# Antibody substitutions at the surface of an ArsR/SmtB transcription factor

The target was an ArsR/SmtB family transcription factor from Actinomycetes.

Target sequence: MADPTRPKLLTQIHLHPDSRVGELAEACGVTPTAASQALRVLRDQGWVEAHQQGPSVRYRLVDGAVHTVLHLMGQTHDH

Starting antibody Fv, numbered sequentially along each chain: VH: QVQLVQSGAEVKKPGASVKVSCKAFGYTFTSYVIHWVRQAPGQGLEWVGWIDAGNGKTNYAQKFQGRVTMTRDTSISTAYMELSRLRSDDTAVYYCARTMPEHPALDIWGQGTMVTVSS VL: DIQMTQSPSSVSASVGDRVTIACRASESIIYDFNWYQQRPGKAPQLLIYAVDSLESGVPSRFSGSGSGTDFTLTINSLQPEDFATYYCQQSYSDTFTFGGGTKLEIK

Folding the sequences together gives this model.
């Protein structure tokens, strides 16, 4: 069904760059599996990228996505 | 095929150093972290540390801090672990291993290098 | 460092049995928890990653579960080739740690 998981993940990654799947899942109130599946879609669509930071795998917004995420945040948060 | 191939067995005396190599095949070496894990005879697995093959950054288990140095040569896709001031309880099989692309689990392991330290 | 306490240290079981191996972490772990199988004389092999995801080629009789500090590996209908030592491992912190291992002996 329509699940706002992807906008939540984008917002969370914007606010906390270089987060791990488990941290993102906890912050967004979803299971790590659901977060991982959504992150795969977001990565395939070019919104986020995965990278290794030391022994962990972490996610950040692709450079061109910041403006769009700020627009999404403005639509959901006046001020 | 993706694999890690390690250098051959070493016999050393106490106080010496050993340098074990781990050559990567079949993947982009600089995109991954290489872990080193050892196993003393009849014992469990003990994490030694990791090296980022791309930027050379390292992190070592507290037990090995000051005695271990991990390096790599990106031109030949090879990681190295050097352990100095060897003692008999360093006798172990030393493995290198690579993380999975999108999860921090060790999906590819080298065959192991036996290092024996005896007087 | 996150300490991993694995139990039992060894178990003897028969072909067809269900075997459960426990692993307890000293701190809460989210998602980055793995199981490895090591057959005698061989390098370890990844068995389960991300708590419950089976590595390619791993039979469905293996399963993982758990959260927080308590994790479990289950082998349903034990087979002769499952004779091995099993290690849990956290990859949640910058310093990976392994459990002490569980040696599975098949009668």

Every structure and binding effect described here was predicted by computer, not measured.

## The heavy CDR3 and the light loops

The first variant, heavy H35V/P101Q/E102D/P104Y, was predicted to destabilize the complex relative to the starting design, its parent. Heavy Glu102 had formed a salt bridge with target Arg43, while the other three residues only grazed the target. No reliable binding pose emerged. A shorter acid and the loss of two prolines that restrained the heavy CDR3 may both have contributed.

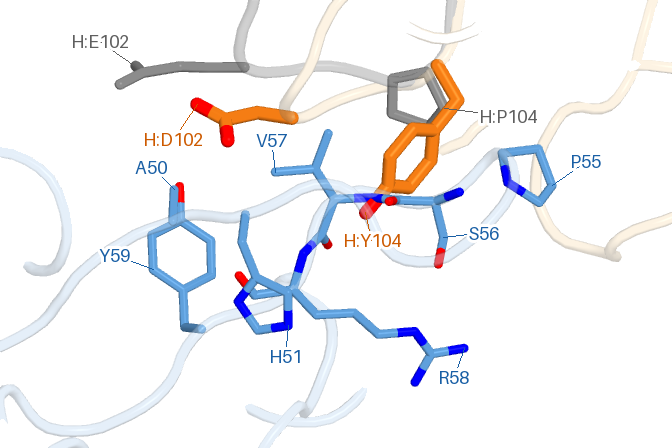
Heavy P104Y/E102D overlaid on the parent's pose, with old side chains in gray, new ones in orange and target residues, including Pro55, Val57 and Tyr59, in blue. Each close-up shows one of several predicted models, with close polar atoms joined by dashes; only those that persist from model to model count as bonds in the text.

Light Y31R/D32R/Y92F was also predicted to destabilize the complex. Light Tyr31, in CDR1, had rested against target Val21 and Pro32, and light Asp32 lay near target Arg20. The variant could not be placed confidently, but two new positive charges plausibly suited this nonpolar patch and its neighboring arginine poorly.

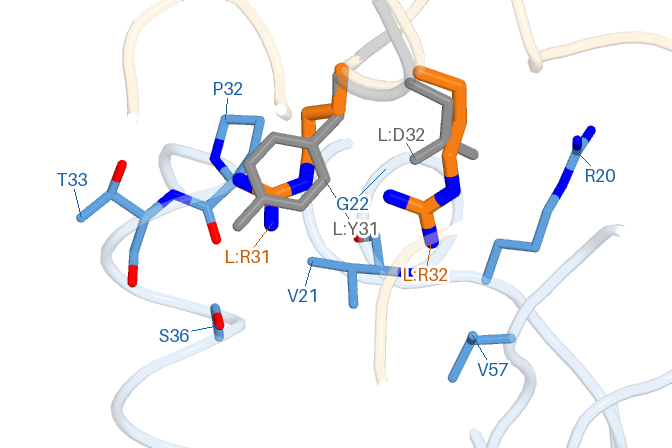
Light Y31R/D32R overlaid on the parent's pose near target Arg20, Val21 and Pro32.

Heavy M100S with light Y31W/D94F gave a less stable predicted complex. Heavy Met100 had hydrogen-bonded to target Gln52 through its backbone, which serine could also do. The larger light-chain rings might have crowded target Pro32 and Pro55, although no dependable structure was available to show it.

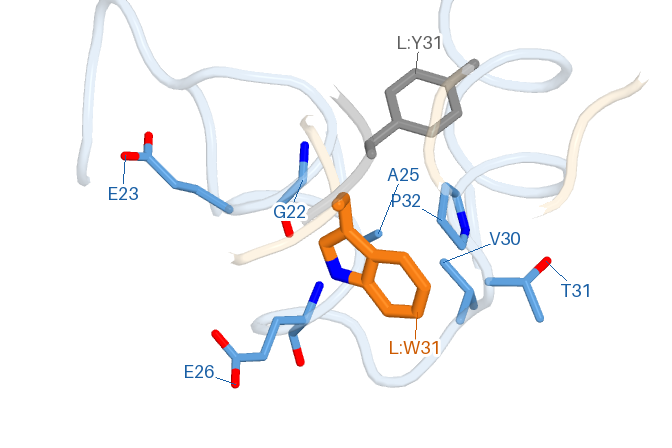
Light Y31W beside target Gly22, Glu26 and Pro32.

Pairing heavy P101Y with light D94L lowered predicted stability. Heavy Pro101 had brushed target Gln52 and Val57, and light Asp94, in CDR3, had lain against target Pro55. Both substitutions offered more hydrophobic surface, but the variant's position was uncertain and the contacts did not explain the loss.

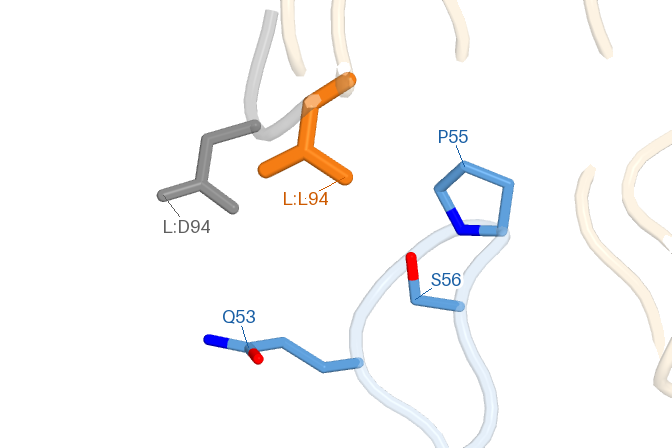
Light D94L beside target Gln53, Pro55 and Ser56.

Heavy Y32L with light Y31S/Y92Q/D94I left predicted stability about unchanged, and the parent was kept. Light Ser31 still touched target Pro32 and hydrogen-bonded to the backbone of target Gly22. Light Gln92 kept its backbone bond to target Arg20, which needs no particular side chain, but lost the packing there. Light Ile94 still met target Pro55, and heavy Leu32 packed against target Gln52. Gains and losses apparently balanced.

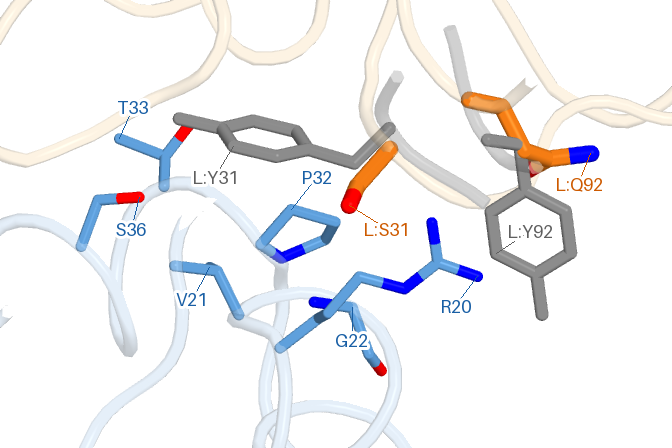
Light Y31S/Y92Q beside target Arg20, Gly22 and Pro32.

Heavy H103M with light I30N was predicted to destabilize the complex. Heavy His103 had scarcely reached target Val57, whereas light Ile30 had packed against target Gly22. Polar asparagine may have served that contact less well, but without a trustworthy pose neither substitution could be singled out.

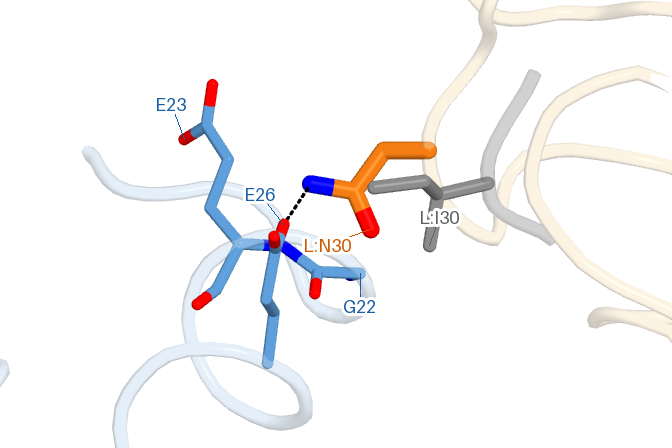
Light I30N beside target Gly22, Glu23 and Glu26.

## Around target Arg20, Val21 and Gly22

Heavy K57E with light D32Y/E55Q was predicted to stabilize the complex, and this variant became the parent. Where light Asp32 had only skimmed target Arg20, light Tyr32 packed against Arg20 and Gly22 and hydrogen-bonded to the latter's backbone. Glycine leaves room for a flat ring to approach the main chain. Heavy Glu57 hardly touched the target and light Gln55 made no lasting contact, so the tyrosine was the likeliest contributor, though it was not tested alone. Nearby, light Ile30 shifted from target Gly22 to Glu26.

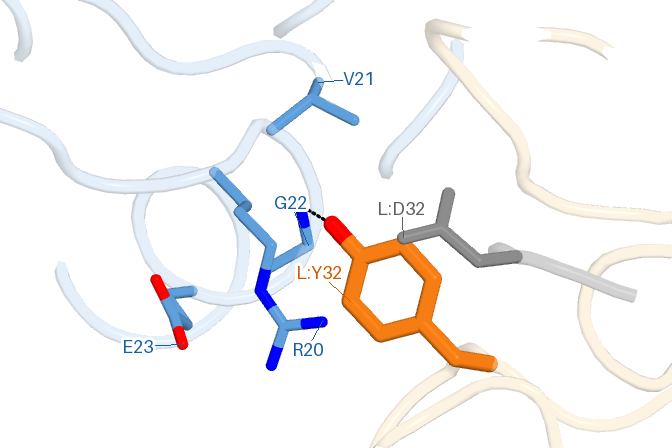
Light D32Y beside target Arg20, Val21 and Gly22.

Predicted stability fell sharply with heavy S31T/Y32L/E102R. The two heavy CDR1 residues had been marginal neighbors of target Gln52, while heavy Glu102 in this parent hydrogen-bonded to target Ser36. No pose was convincing. Since heavy Y32L had appeared in a neutral variant, the charge reversal seemed the more probable cause.

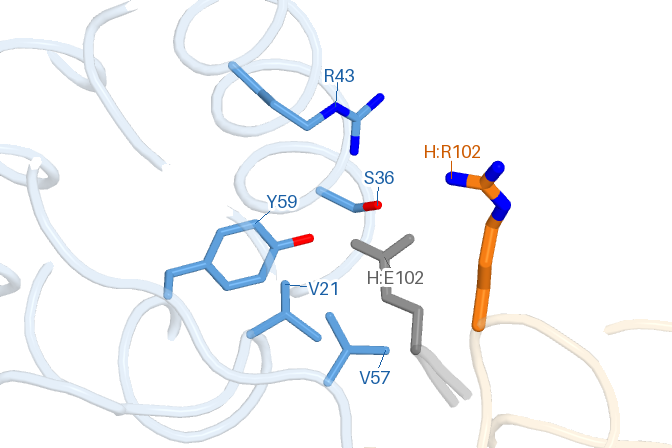
Heavy E102R beside target Ser36, Arg43 and Tyr59.

Light Y32R/F96M was predicted to destabilize the complex strongly. It removed two rings, one lying against target Arg20 and Gly22, the other against target Pro55. The binding geometry was unresolved, but lost packing and repulsion between light Arg32 and target Arg20 were both plausible.

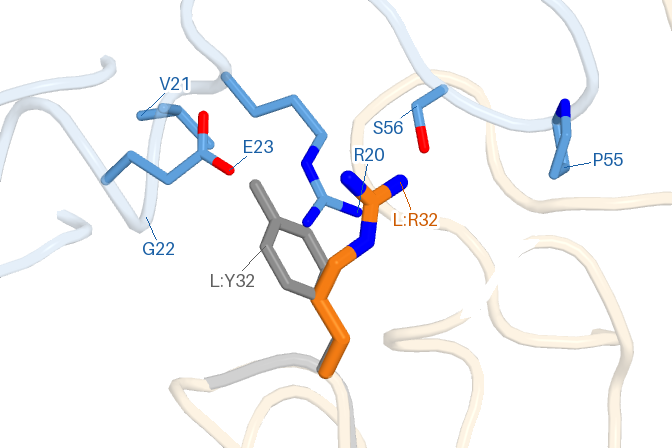
Light Y32R overlaid on the parent's pose near target Arg20 and Gly22.

With heavy T99Q/H103W/P104G and light Y32H, the complex was predicted to be more stable, and all four substitutions were carried forward. Heavy Trp103 covered target Val21, Gly22 and Pro32, where histidine had packed only against Val21, suggesting that the broad indole suited this nonpolar patch. The longer heavy Gln99 added a hydrogen bond to the backbone of target Pro55, while heavy Gly104 gave up proline's contact with target Ser56. Light His32 preserved the tyrosine's contacts and hydrogen-bonded to target Arg20, as did the backbone of light Ser91. The individual contributions could not be separated.

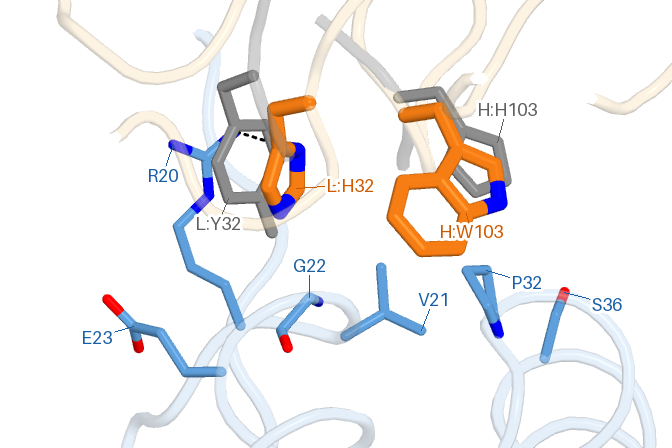
Light Y32H and heavy H103W beside target Arg20, Val21, Gly22 and Pro32.

## The heavy CDR2 and the light CDR1

Heavy D52Y with light H32Y was predicted to stabilize the complex further and became the new parent. In CDR2, heavy Tyr52 packed against target Gln52, a strand residue that the short aspartate had hardly reached. The restored light Tyr32 kept the packing and the bond to target Gly22, although the hydrogen bonds from light positions 32 and 91 to target Arg20 disappeared. The added ring surface may have outweighed those bonds.

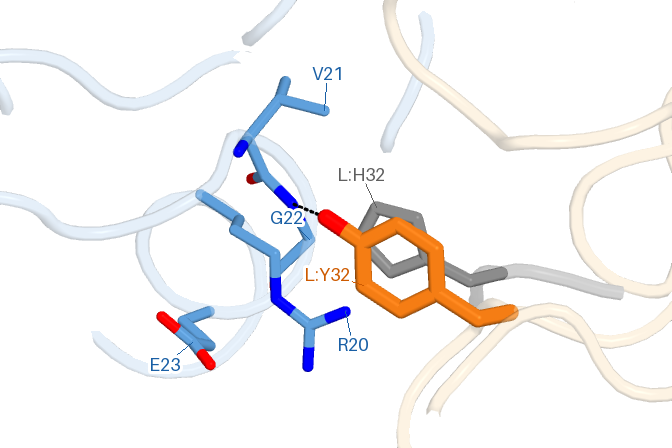
Light H32Y beside target Arg20, Val21 and Gly22.

For heavy W50H with light Y32W/S91D, the prediction was a large destabilization. Heavy Trp50 had covered target Gly54 and Pro55, and histidine offered that loop less surface. Tryptophan may also have been too bulky to replace light Tyr32 against target Gly22. With no secure placement of the variant, both explanations remained tentative.

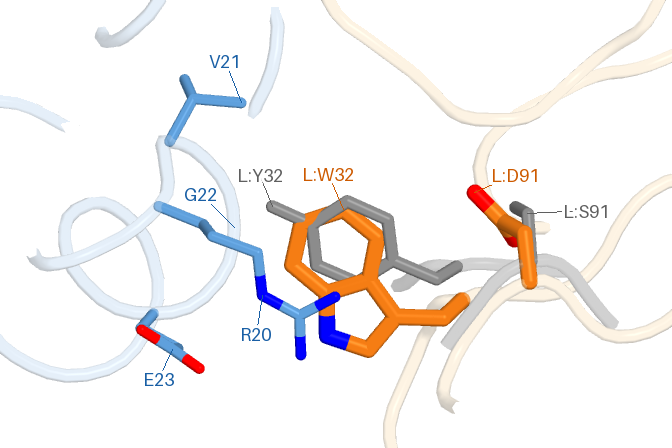
Light Y32W/S91D overlaid on the parent's pose near target Arg20 and Gly22.

Heavy W50V/Y52E with light Y31K greatly reduced predicted stability. Heavy Val50 no longer reached target Gly54 and Pro55, and heavy Glu52 traded packing against target Gln52 for contact with Gly54, including a hydrogen bond to its backbone. Light Lys31 retained only target Pro32, whereas tyrosine had also covered Gly22, Ala25 and Glu26. New contacts elsewhere, such as heavy Val33 against target Gln52, apparently could not replace the lost aromatic surface.

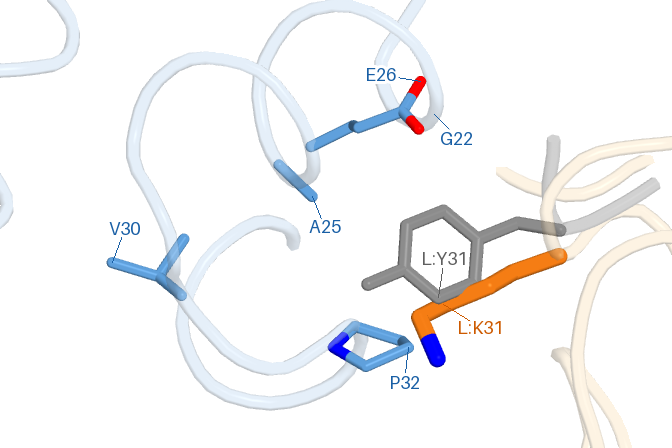
Light Y31K beside target Ala25, Glu26 and Pro32.

## The heavy CDR3 tip and the target helices

Heavy W103T with light Y32N/S91W was predicted to destabilize the complex severely. Small polar side chains replaced the rings that had covered target Arg20, Val21, Gly22 and Pro32, while a bulky one replaced light Ser91 near target Arg20. The model settled on no clear pose, leaving both lost packing and crowding as possible causes.

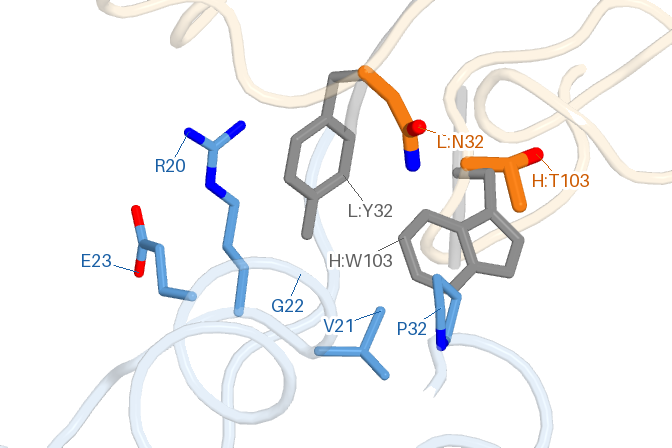
Light Y32N and heavy W103T overlaid on the parent's pose near target Arg20, Val21 and Pro32.

Heavy E102K with light I30M made the predicted complex much less stable. Heavy Glu102 had packed against target Val21 and Tyr59 and hydrogen-bonded to the latter. Lysine lost these contacts and bonded to target Ser36 instead, while light Met30 met target Glu23 in place of Glu26. Like the earlier arginine variant, this suggested that heavy position 102 disfavored a positive side chain, which cannot accept hydrogen bonds as glutamate does.

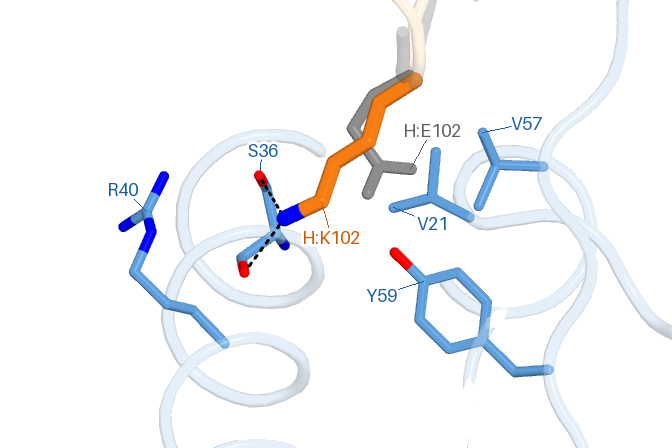
Heavy E102K beside target Val21, Ser36, Arg40 and Tyr59.

Heavy W103H with light Y32D, restoring two starting residues, was predicted to destabilize the complex greatly. Heavy His103 only brushed target Val21 and Pro32. Light Asp32 formed a salt bridge with target Arg20 but lost the tyrosine's packing and its bond to target Gly22. Charged groups must shed water to pair, which may be why the bridge did not compensate.

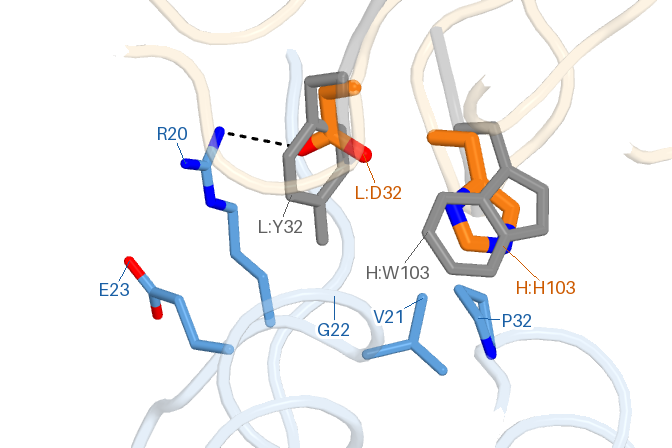
Heavy W103H and light Y32D beside target Arg20, Val21, Gly22 and Pro32.

Heavy W103F with light Y31V made little difference to predicted stability, so the parent stayed. Heavy Phe103 still covered target Val21 and Pro32, exchanging Gly22 for Ser36. Light Val31 kept target Gly22 and Pro32 while losing Ala25 and Glu26, and light Ile30 gained contact with target Glu23. Keeping the center of the nonpolar patch covered appeared to be enough.

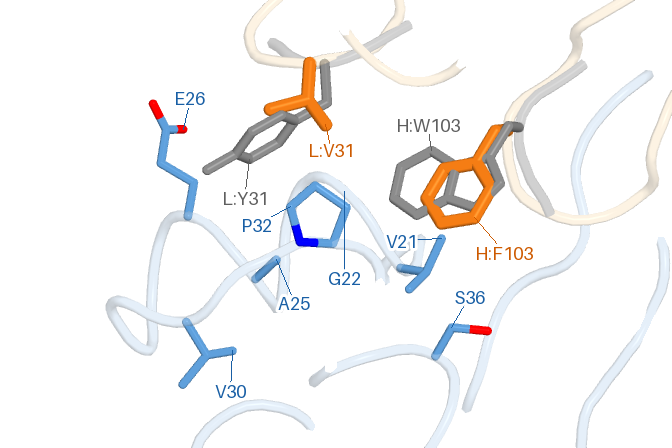
Heavy W103F and light Y31V beside target Val21, Gly22, Pro32 and Ser36.

## The whole interface

The best design carried heavy D52Y/K57E/T99Q/H103W/P104G and light D32Y/E55Q. Together these were predicted to stabilize the complex greatly relative to the start, with moderate confidence in the modelled interface.

Final design: VH: QVQLVQSGAEVKKPGASVKVSCKAFGYTFTSYVIHWVRQAPGQGLEWVGWIYAGNGETNYAQKFQGRVTMTRDTSISTAYMELSRLRSDDTAVYYCARQMPEWGALDIWGQGTMVTVSS VL: DIQMTQSPSSVSASVGDRVTIACRASESIIYYFNWYQQRPGKAPQLLIYAVDSLQSGVPSRFSGSGSGTDFTLTINSLQPEDFATYYCQQSYSDTFTFGGGTKLEIK

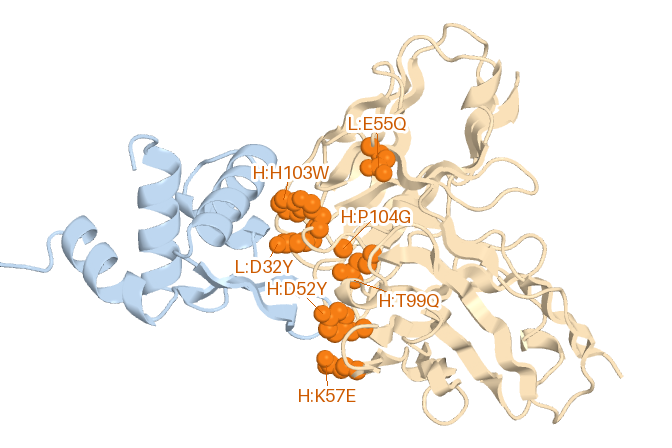
The final complex, with the target in pale blue, the antibody in pale orange and side chains that differ from the start as orange spheres.

Because every variant combined substitutions, preferences at single positions remained inferences. Around target Arg20, Val21, Gly22 and Pro32, the predictions favored tryptophan or phenylalanine at heavy 103, and tyrosine or histidine at light 32, where a ring could both pack and bond to the backbone. Light Tyr31 extended this surface, although serine and valine were tolerated in combination, and light Tyr92 held target Arg20 through its backbone.

Along the target's strands and the loop between them, the favored design used rings at heavy Trp50, heavy Tyr52 and light Phe96. Heavy Gln99 supplied a hydrogen bond to target Pro55, and heavy Glu102 one to target Tyr59.

The predictions disfavored variants that put positive charge at heavy 102 or light 31 and 32, shrank heavy Trp50, gave heavy 103 a smaller polar side chain, or gave light 32 a short polar one or tryptophan. Overall, they favored well-fitted aromatic packing supported by hydrogen bonds over new polar contacts gained at its expense.